# Editing a nanobody against UPF0102 protein SAMN02910384_00277

The target is UPF0102 protein SAMN02910384_00277 from Pseudobutyrivibrio.

Target sequence: MNNRKQGNDFEGLAADYLKRQGYDIIQQNFYCKMGEIDIVAKDESFLVFVEVKYRRTKSKGSAVEAVNFNKMRKICRCADVWLMQHKSPSDVSVRFDVVAIEEGHLSHFKNAFEYIPIC

Starting nanobody (VHH), numbered sequentially along the chain: QVQLVESGGGLVQAGGSLRLSCAASGFTSGIVYFAWYRQAPGKQRELVAAISSFGVTYYADFVKGRFTISRGNAKNTVYLQMNSLSVEDTAVYYCATNKFPSGTNLKTYWGQGTQVTVSS

The predicted pose of the binder on its target:
Amino acid sequence: MNNRKQGNDFEGLAADYLKRQGYDIIQQNFYCKMGEIDIVAKDESFLVFVEVKYRRTKSKGSAVEAVNFNKMRKICRCADVWLMQHKSPSDVSVRFDVVAIEEGHLSHFKNAFEYIPIC
Amino acid sequence: QVQLVESGGGLVQAGGSLRLSCAASGFTSGIVYFAWYRQAPGKQRELVAAISSFGVTYYADFVKGRFTISRGNAKNTVYLQMNSLSVEDTAVYYCATNKFPSGTNLKTYWGQGTQVTVSS
Repeated sequence: MNNRKQGNDFEGLAADYLKRQGYDIIQQNFYCKMGEIDIVAKDESFLVFVEVKYRRTKSKGSAVEAVNFNKMRKICRCADVWLMQHKSPSDVSVRFDVVAIEEGHLSHFKNAFEYIPIC
Repeated sequence: QVQLVESGGGLVQAGGSLRLSCAASGFTSGIVYFAWYRQAPGKQRELVAAISSFGVTYYADFVKGRFTISRGNAKNTVYLQMNSLSVEDTAVYYCATNKFPSGTNLKTYWGQGTQVTVSS
């Protein structure tokens, strides 16, 4: 039984939006040593790792422009752990999306960044 | 694109140890993790252990602390140290990697396998 709200209100809004767009929500708030994945979802054949961002009233620029490379790398490392834990060796299309929420507006950026390998 | 070659298999008595090695060559950029899988006759291939490109490890429940996955200093060799072997560990052991060769497609690459046989 899951009566608890999933993370903060913005992550819940993003998950609801994705469900209405036909996504299957696999997991929310996956934590690992390297960081956190807000939403793991499936969009047809894509496995999608979703970062939820919101613009604070004192911030400049868009929420997408605020996702820096260090955060993208941490998301990728946490996705590595998620992929390892799910054990099935399979070919799969993987995508990293951002859901930006700004003053009640929700924007969904598909394939907002590509996988960043560890070098 | 990437080639995997296993070695170190063989016949061992129950309670014994073996160390498997997997050498990776070719284009290794974009590797997400290396893994060891095993397949006994008539059974499905199953995960034994995995290690990410940055050293995080995962073990199947049946391993129960008996096996250790590690990477060599050059990062292109992966090891599986197997201790306290039992007859149920008899299988062909496969090295595998999941990697992004480019774009969004995660691909699995497999080695040819190495036989481990545990006698009672």

All structures and binding effects described here are computed predictions, not measurements.

## Variant 1: p.Thr28Ile + p.Ser52Thr

In the binder, CDR1 Thr28 has no lasting contact with the target, while CDR2 Ser52 rests against Met84 on a target helix. The predicted verdict on the pair is improved binding, and it becomes the current lead.

Ile28 makes no lasting contact either, but Thr52 reaches target Asp80 and Val81 as well as Met84. Elsewhere, binder Lys107 and Thr108 lose polar contacts around target Asp91. Threonine's extra methyl probably fills space against the helix, although neither edit is tested alone.

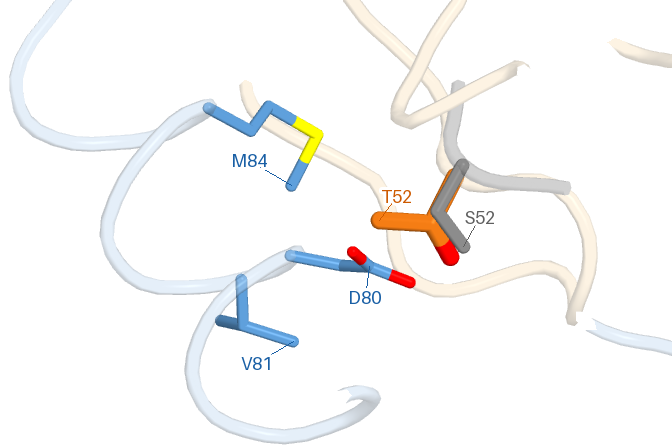
Position 52 with p.Ser52Thr, showing the old side chain in gray, the new one in orange, and target Asp80, Val81 and Met84 in blue. Dashes in these pictures mark polar contacts in a single prediction; the description keeps to bonds found in a majority of the models.

## Variant 2: p.Tyr58Asn

Binder Tyr58, in CDR2, lies against target Met84 and Gln85. Asparagine here yields a binder predicted to be tighter, so the edit joins the current lead.

Asn58 keeps only the Met84 contact. Binder Thr108 regains its backbone hydrogen bond to target Asp91 and meets Pro89, while binder Leu47 leaves target Lys87. Removing the bulky ring may let the rest of the interface settle better.

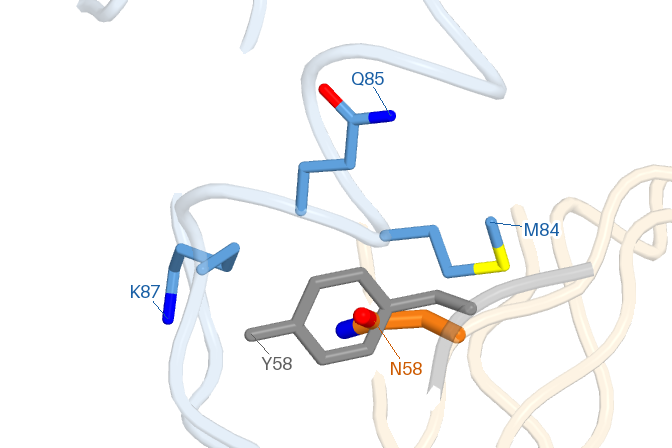
The p.Tyr58Asn edit beside target Met84, Gln85 and Lys87.

## Variant 3: p.Ser53Ile + p.Phe100Trp

CDR2 Ser53 touches target Ile118, and CDR3 Phe100 sits against target Val94 and Tyr115. Enlarging both sharply weakens predicted affinity, and the pair is dropped.

The new residues keep the same partners, but binder Val32 loses target Leu83. Crowding is plausible, and either edit could be responsible.

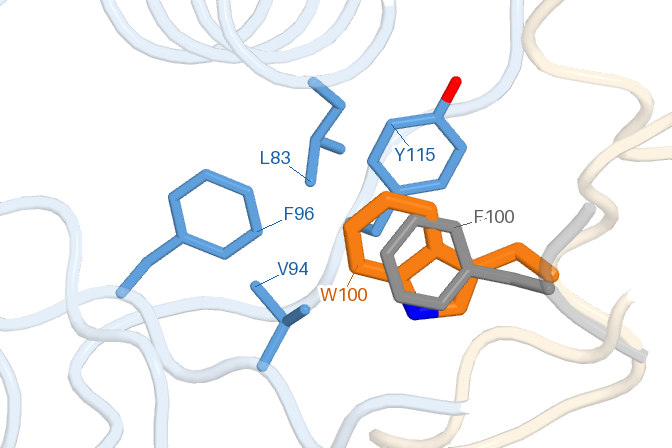
The p.Phe100Trp edit with target Leu83, Val94, Phe96 and Tyr115.

## Variant 4: p.Phe100Gln

This time binder Phe100 changes alone, trading the ring against target Val94 and Tyr115 for an amide. The result is predicted to grip the target far less firmly than the current lead and is discarded.

No reliable bound arrangement emerges, so the new contacts are unknown. Glutamine is probably too polar for this hydrophobic patch.

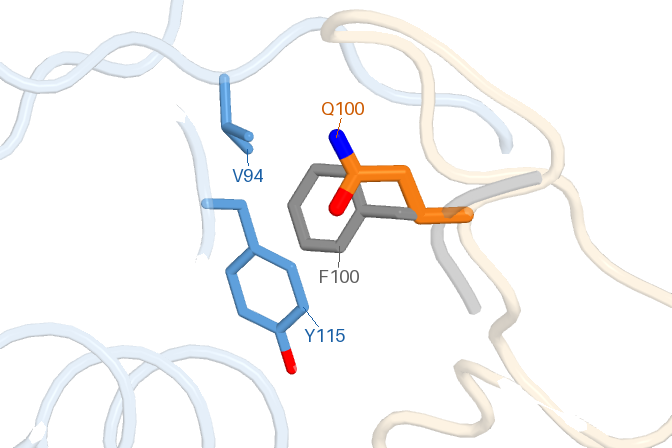
The p.Phe100Gln edit near target Val94 and Tyr115.

## Variant 5: p.Tyr33Val

CDR1 Tyr33 leans on target Met84. The computed verdict on valine is greatly reduced binding, so tyrosine stays.

Val33 still touches Met84, but binder Val32, Ser53 and Leu106 lose target Leu83, Ile118 and Val94, respectively. New contacts with the target loop around Pro89 apparently cannot compensate. The ring may act as a spacer that seats the surrounding binder loops.

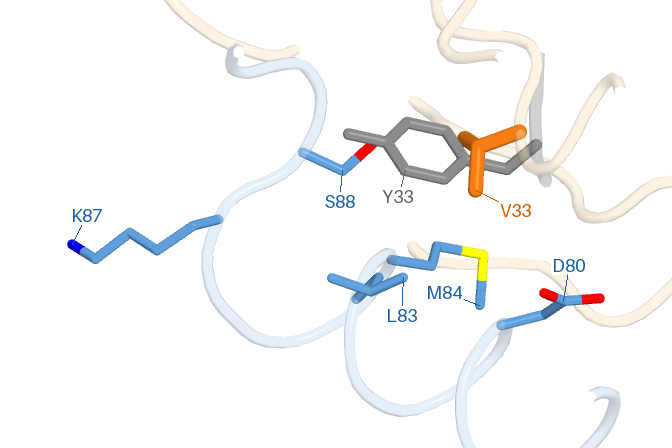
The p.Tyr33Val edit among target Asp80, Leu83, Met84 and Lys87.

## Variant 6: p.Ser53Thr

Binder Ser53 contacts Ile118 near the target's C terminus. Threonine here improves predicted affinity and is carried forward with the edits at 28, 52 and 58.

Thr53 keeps that contact, and binder Tyr33 picks up target Leu83. A likely explanation is that the added methyl offers Ile118 more nonpolar surface with little extra bulk, while preserving the hydroxyl.

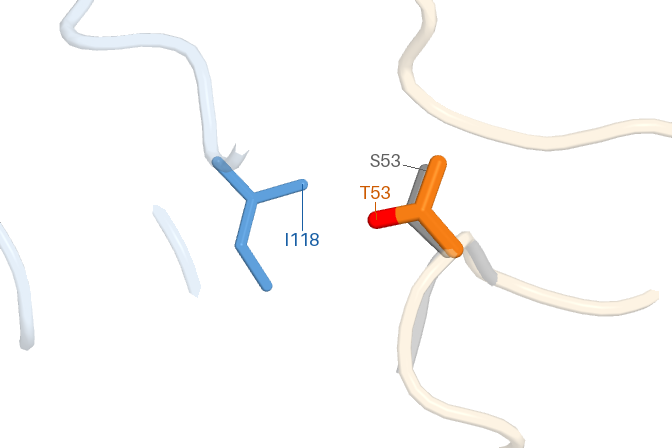
The p.Ser53Thr edit next to target Ile118.

## Variant 7: p.Thr108Ala

CDR3 Thr108 hydrogen-bonds to the backbone of target Pro89. Switching to alanine leaves predicted affinity about as it is, and the current lead is retained.

Ala108 nestles against target Pro89 and Ser90, and its backbone bonds to Asp91. Binder Tyr33 and Ala96 also gain contacts with this loop. Together these may offset the missing hydroxyl.

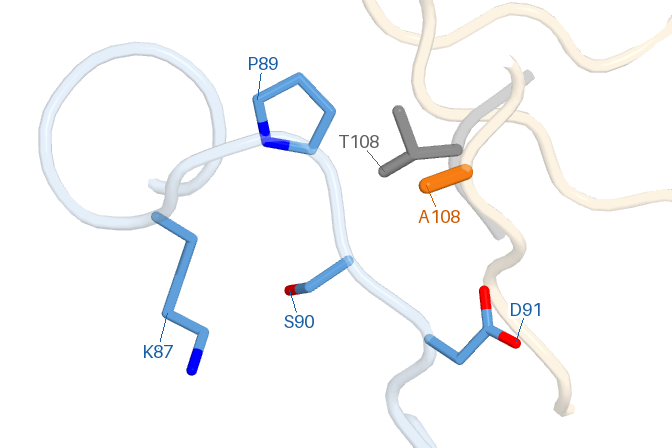
The p.Thr108Ala edit with target Lys87, Pro89, Ser90 and Asp91.

## Variant 8: p.Gly103Ala + p.Thr108Ala

Binder Thr108 again gives up its bond to target Pro89, now alongside a change at CDR3 Gly103, which has no persistent partner. This binder is expected to grip about as firmly as the current lead, and neither edit is kept.

Ala108 repeats its contacts from the previous variant, while Ala103 reaches target Glu114. That extra contact seems to be worth little.

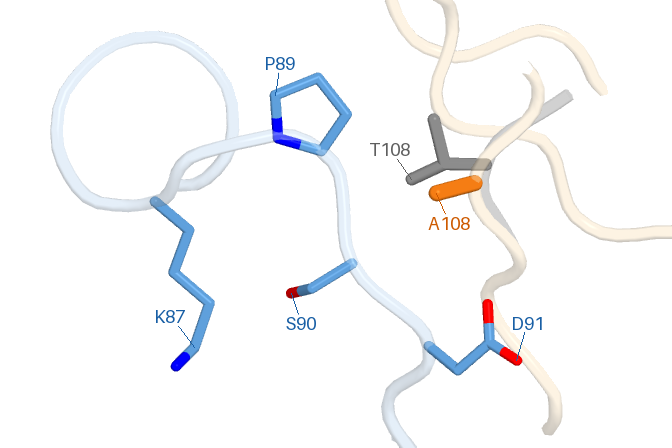
This variant's p.Thr108Ala edit beside target Lys87, Pro89, Ser90 and Asp91.

## Variant 9: p.Phe54Gln + p.Leu106Asn

CDR2 Phe54 is surrounded by target Met34, Arg77, Asp80, Val81 and Ile118. CDR3 Leu106 touches target Leu83, Val92 and Val94, and pairs backbone to backbone with Val92. The modelled verdict is greatly reduced binding, and both edits are rejected.

The binder shifts on the target. Gln54 retains only Met34 and Ile118, and Asn106 only Val92, albeit with an added hydrogen bond. Losing hydrophobic packing at two sites probably outweighs that bond.

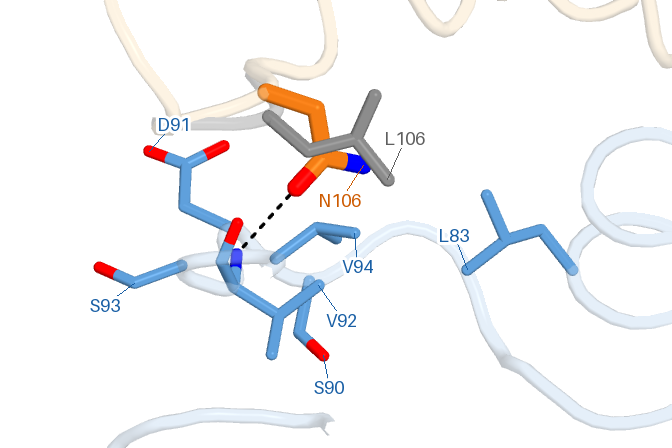
The p.Leu106Asn edit with target Leu83 and Ser90 through Val94.

## Variant 10: p.Phe54Tyr + p.Val56Trp

Binder Phe54 sits between the target helix, Met34 and Ile118, while its CDR2 neighbor Val56 touches target Val81. Enlarging both yields a much looser binder in the prediction, so the current lead stands.

Tyr54 keeps its partners and bonds to the backbone of target Arg77. Trp56 spreads over target Lys33, Val81 and Met84. These richer contacts do not explain the loss.

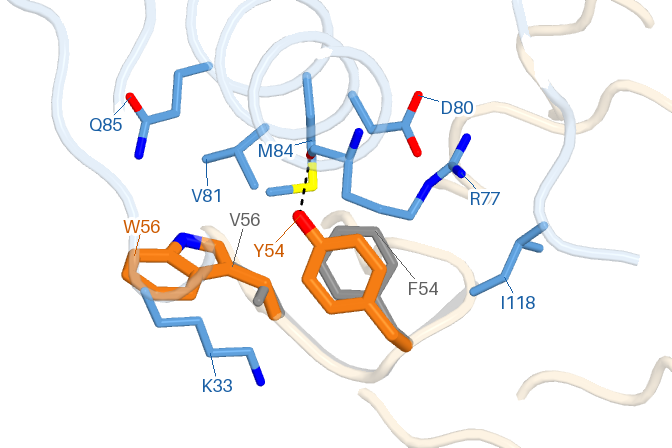
The p.Phe54Tyr + p.Val56Trp edits amid target Lys33, Arg77, Val81, Met84 and Ile118.

## Variant 11: p.Tyr33Phe

Binder Tyr33 now contacts target Leu83 and Met84. Removing its hydroxyl leaves computed affinity essentially unchanged, and the edit is not adopted.

Phe33 holds both partners, and binder Val56 gains target Met84. Set beside the valine result, this suggests that the ring is the useful part of tyrosine here.

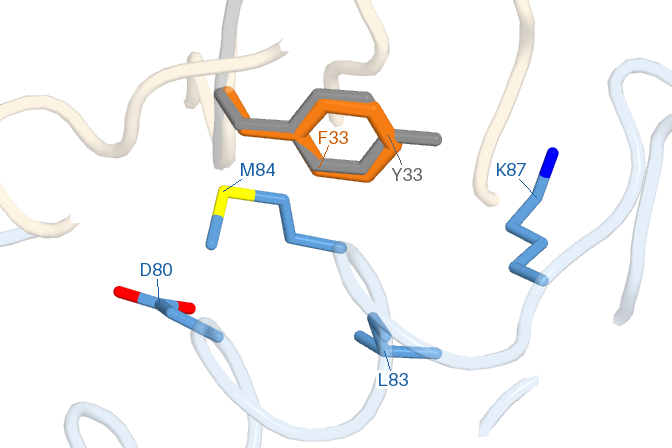
The p.Tyr33Phe edit near target Asp80, Leu83, Met84 and Lys87.

## Variant 12: p.Phe100Met + p.Asn105Ser

In CDR3, Phe100 covers target Val94 and Tyr115, and Asn105 hydrogen-bonds to target Ser93. The edited binder is predicted to grip about as firmly as the current lead, which stays in place.

Met100 keeps both partners, whereas Ser105 only grazes target Asp91 through Ser93. Binder Leu47 and Val56 gain contacts too. Unlike glutamine, methionine is nonpolar and can plausibly stand in for the ring, though the two edits could mask each other.

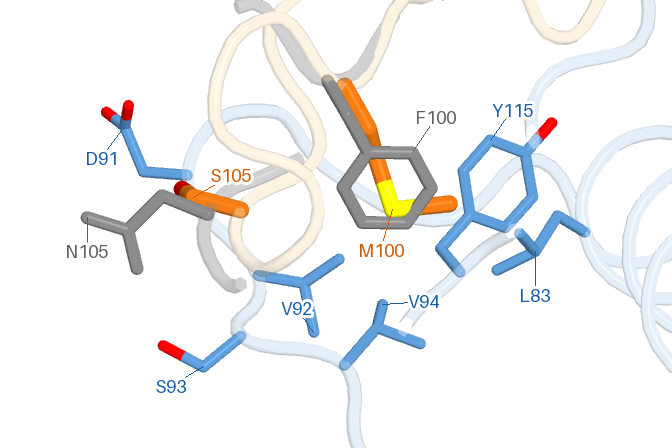
The p.Phe100Met + p.Asn105Ser edits with target Asp91 through Val94 and Tyr115.

## Variant 13: p.Ile31Asp + p.Asn58Val

CDR1 Ile31 brushes target Tyr115, and binder Asn58 rests on target Met84. The predicted verdict is reduced binding, so neither edit goes forward.

The backbone of Asp31 bonds to Tyr115, and both Val58 and binder Val56 touch Met84. The contacts give no clear reason for the decline, although partly burying a new charge could be costly.

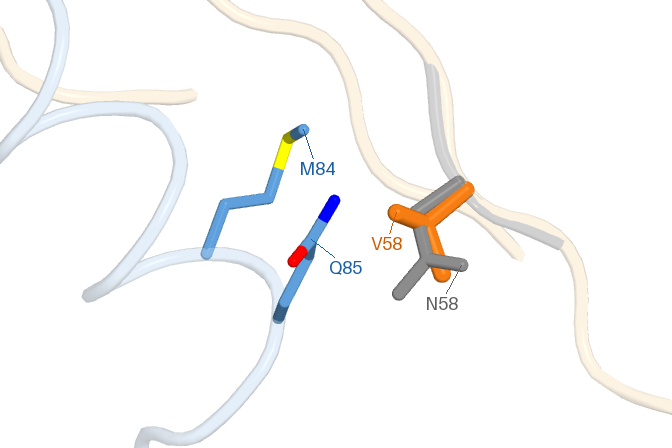
The p.Asn58Val edit beside target Met84 and Gln85.

## Variant 14: p.Val32Tyr

CDR1 Val32 tucks against Asp80 and Leu83 on the target helix. Tyrosine yields a far looser binder by prediction and is dropped.

The variant cannot be placed on the target with confidence. Most likely, a space that suits valine has no room for an aromatic ring.

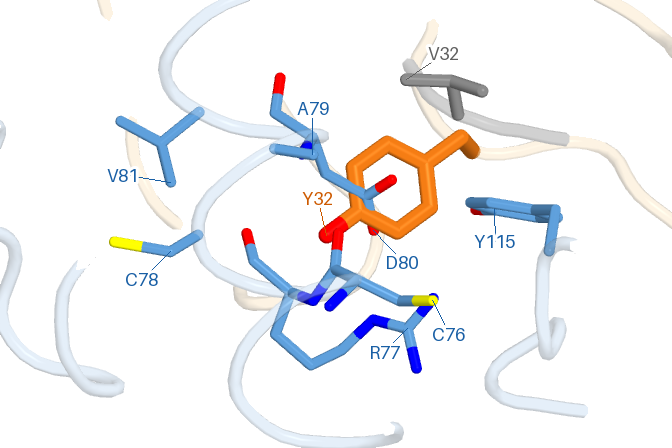
The p.Val32Tyr variant laid onto the earlier design's pose, with target Cys76 through Val81 and Tyr115.

## Variant 15: p.Thr53Arg + p.Val56Ile

Binder Thr53 and Val56 contact target Ile118 and Val81, respectively. Changing both greatly weakens expected affinity, and the current lead is kept.

Arg53 bonds to the backbone of Ile118 in place of packing against it, and Ile56 trades Val81 for target Met34. The larger side chains may spoil the close fit of CDR2, but their effects cannot be separated.

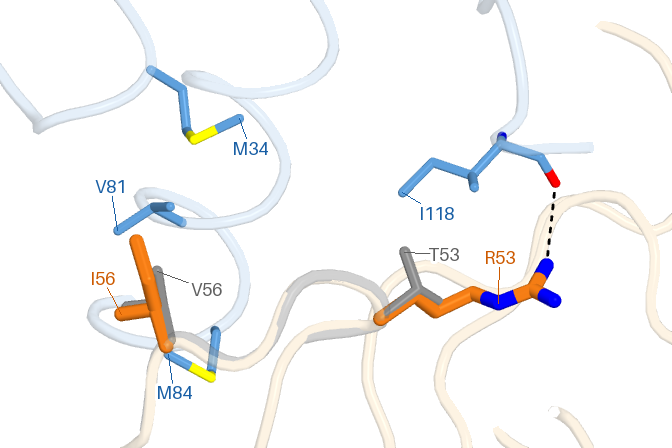
The p.Thr53Arg + p.Val56Ile edits with target Met34, Val81, Met84 and Ile118.

## Variant 16: p.Thr52Ile + p.Leu106Gly

Binder Thr52 meets target Asp80, Val81 and Met84, while binder Leu106 spans target Leu83, Val92 and Val94. The pair gives a binder modelled to grip far less firmly, and it is set aside.

There is no dependable complex to inspect. Glycine removes a hydrophobic side chain and loosens the backbone, while isoleucine may crowd the helix. Either could account for the result.

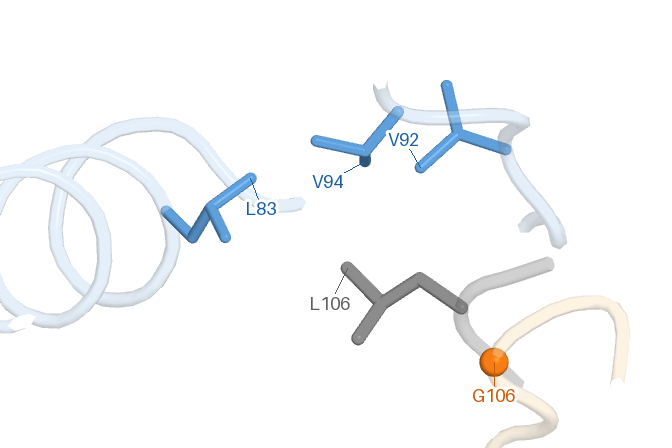
The p.Leu106Gly edit overlaid on the earlier design's pose, with target Leu83, Val92 and Val94.

## Variant 17: p.Phe54Gln + p.Asn58Ser

Binder Phe54 bridges the target helix, Met34 and Ile118, and binder Asn58 touches target Met84. The computed verdict is reduced binding, leaving the current lead unchanged.

Ser58 keeps Met84. Gln54 holds target Met34, Arg77 and Ile118 but loses Asp80 and Val81. Poorer coverage of the helix is a reasonable explanation, though serine may contribute.

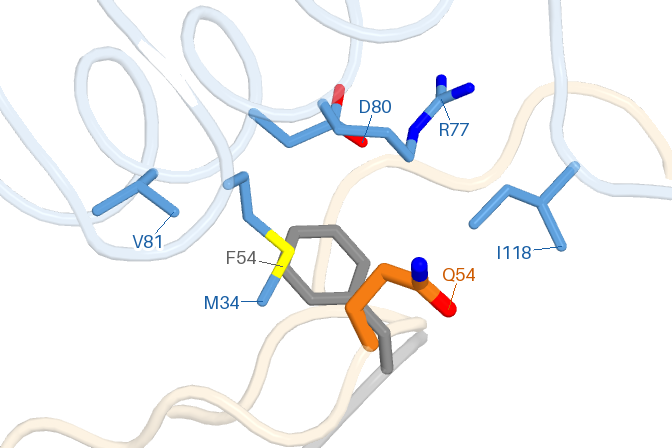
The p.Phe54Gln edit among target Met34, Arg77, Asp80, Val81 and Ile118.

## Variant 18: p.Leu106Ile

Binder Leu106 fits against target Leu83, Val92 and Val94, with a backbone bond to Val92. Its isomer isoleucine yields a binder predicted to be looser, so leucine stays.

All those contacts survive, which leaves shape as the likely cause. Isoleucine branches closer to the backbone and may fill the site less comfortably.

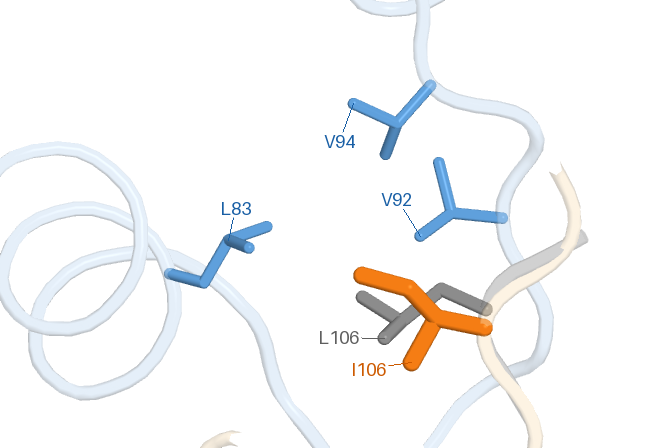
The p.Leu106Ile edit against target Leu83, Val92 and Val94.

## Variant 19: p.Gly30Val + p.Val56Met

CDR1 Gly30 skims target Tyr115 and Pro117, and binder Val56 rests on target Val81. Together the edits markedly weaken predicted affinity and are not kept.

Val30 contacts Pro117, Met56 retains Val81, and binder Tyr33 and Thr108 gain hydrogen bonds to the target backbone. Nothing in those contacts explains the drop. CDR1 may need glycine's flexibility, or position 56 may tolerate little extra bulk.

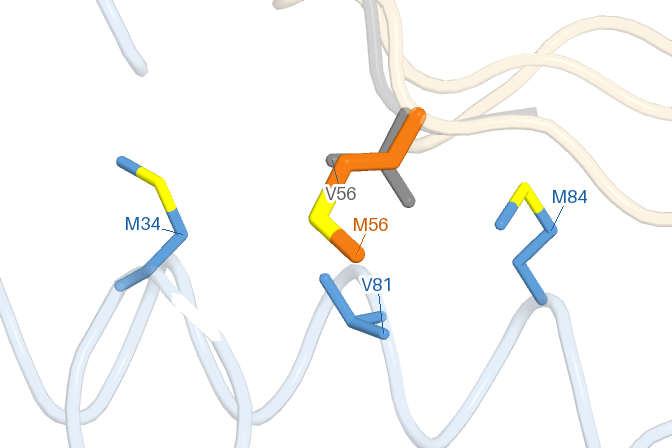
The p.Val56Met edit near target Met34, Val81 and Met84.

## The final design: p.Thr28Ile + p.Ser52Thr + p.Ser53Thr + p.Tyr58Asn

Variant 6 is the best overall. Its predicted binding is far better than the starting nanobody's, and its interface is modelled with confidence.

Final sequence: QVQLVESGGGLVQAGGSLRLSCAASGFISGIVYFAWYRQAPGKQRELVAAITTFGVTNYADFVKGRFTISRGNAKNTVYLQMNSLSVEDTAVYYCATNKFPSGTNLKTYWGQGTQVTVSS

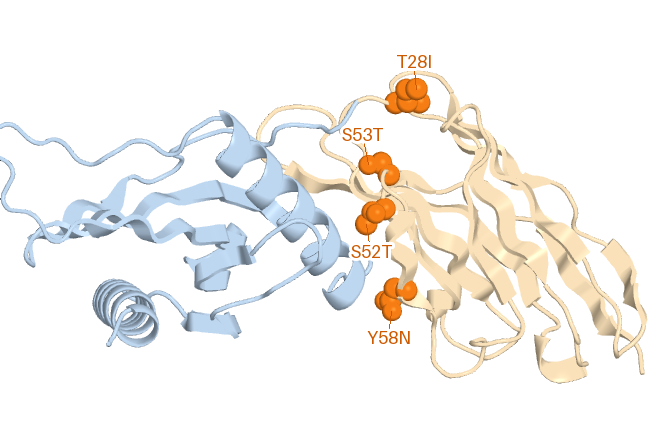
The whole final complex, with the target in pale blue, the binder in pale orange and side chains that differ from the start as orange spheres.

## What this target wants from a binder

The predictions favor close, mostly nonpolar packing along the target helix from Arg77 to Met84 and on nearby Ile118. On the binder, that means compact Val32, an aromatic ring at 33, threonines at 52 and 53, and asparagine over tyrosine at 58. Phe54 and Val56 also look worth keeping, although their evidence, like that for Thr52, comes only from paired edits.

At the target strand from Val92 to Val94, the predictions favor backbone pairing through binder Thr104 and Leu106, with leucine preferred even to isoleucine. Binder position 100 appears to need a hydrophobic side chain against target Val94 and Tyr115: phenylalanine, or probably methionine. Binder position 108 accepts alanine, and 105 appears to accept serine.

The changes to avoid, going by these predictions, are polar amides at binder positions 54, 100 and 106, loss of the ring at 33, and large side chains at 32, 53 or 56. Extra contacts alone do not earn better predicted binding, and the favored designs pair small adjustments in CDR2 with intact hydrophobic anchors.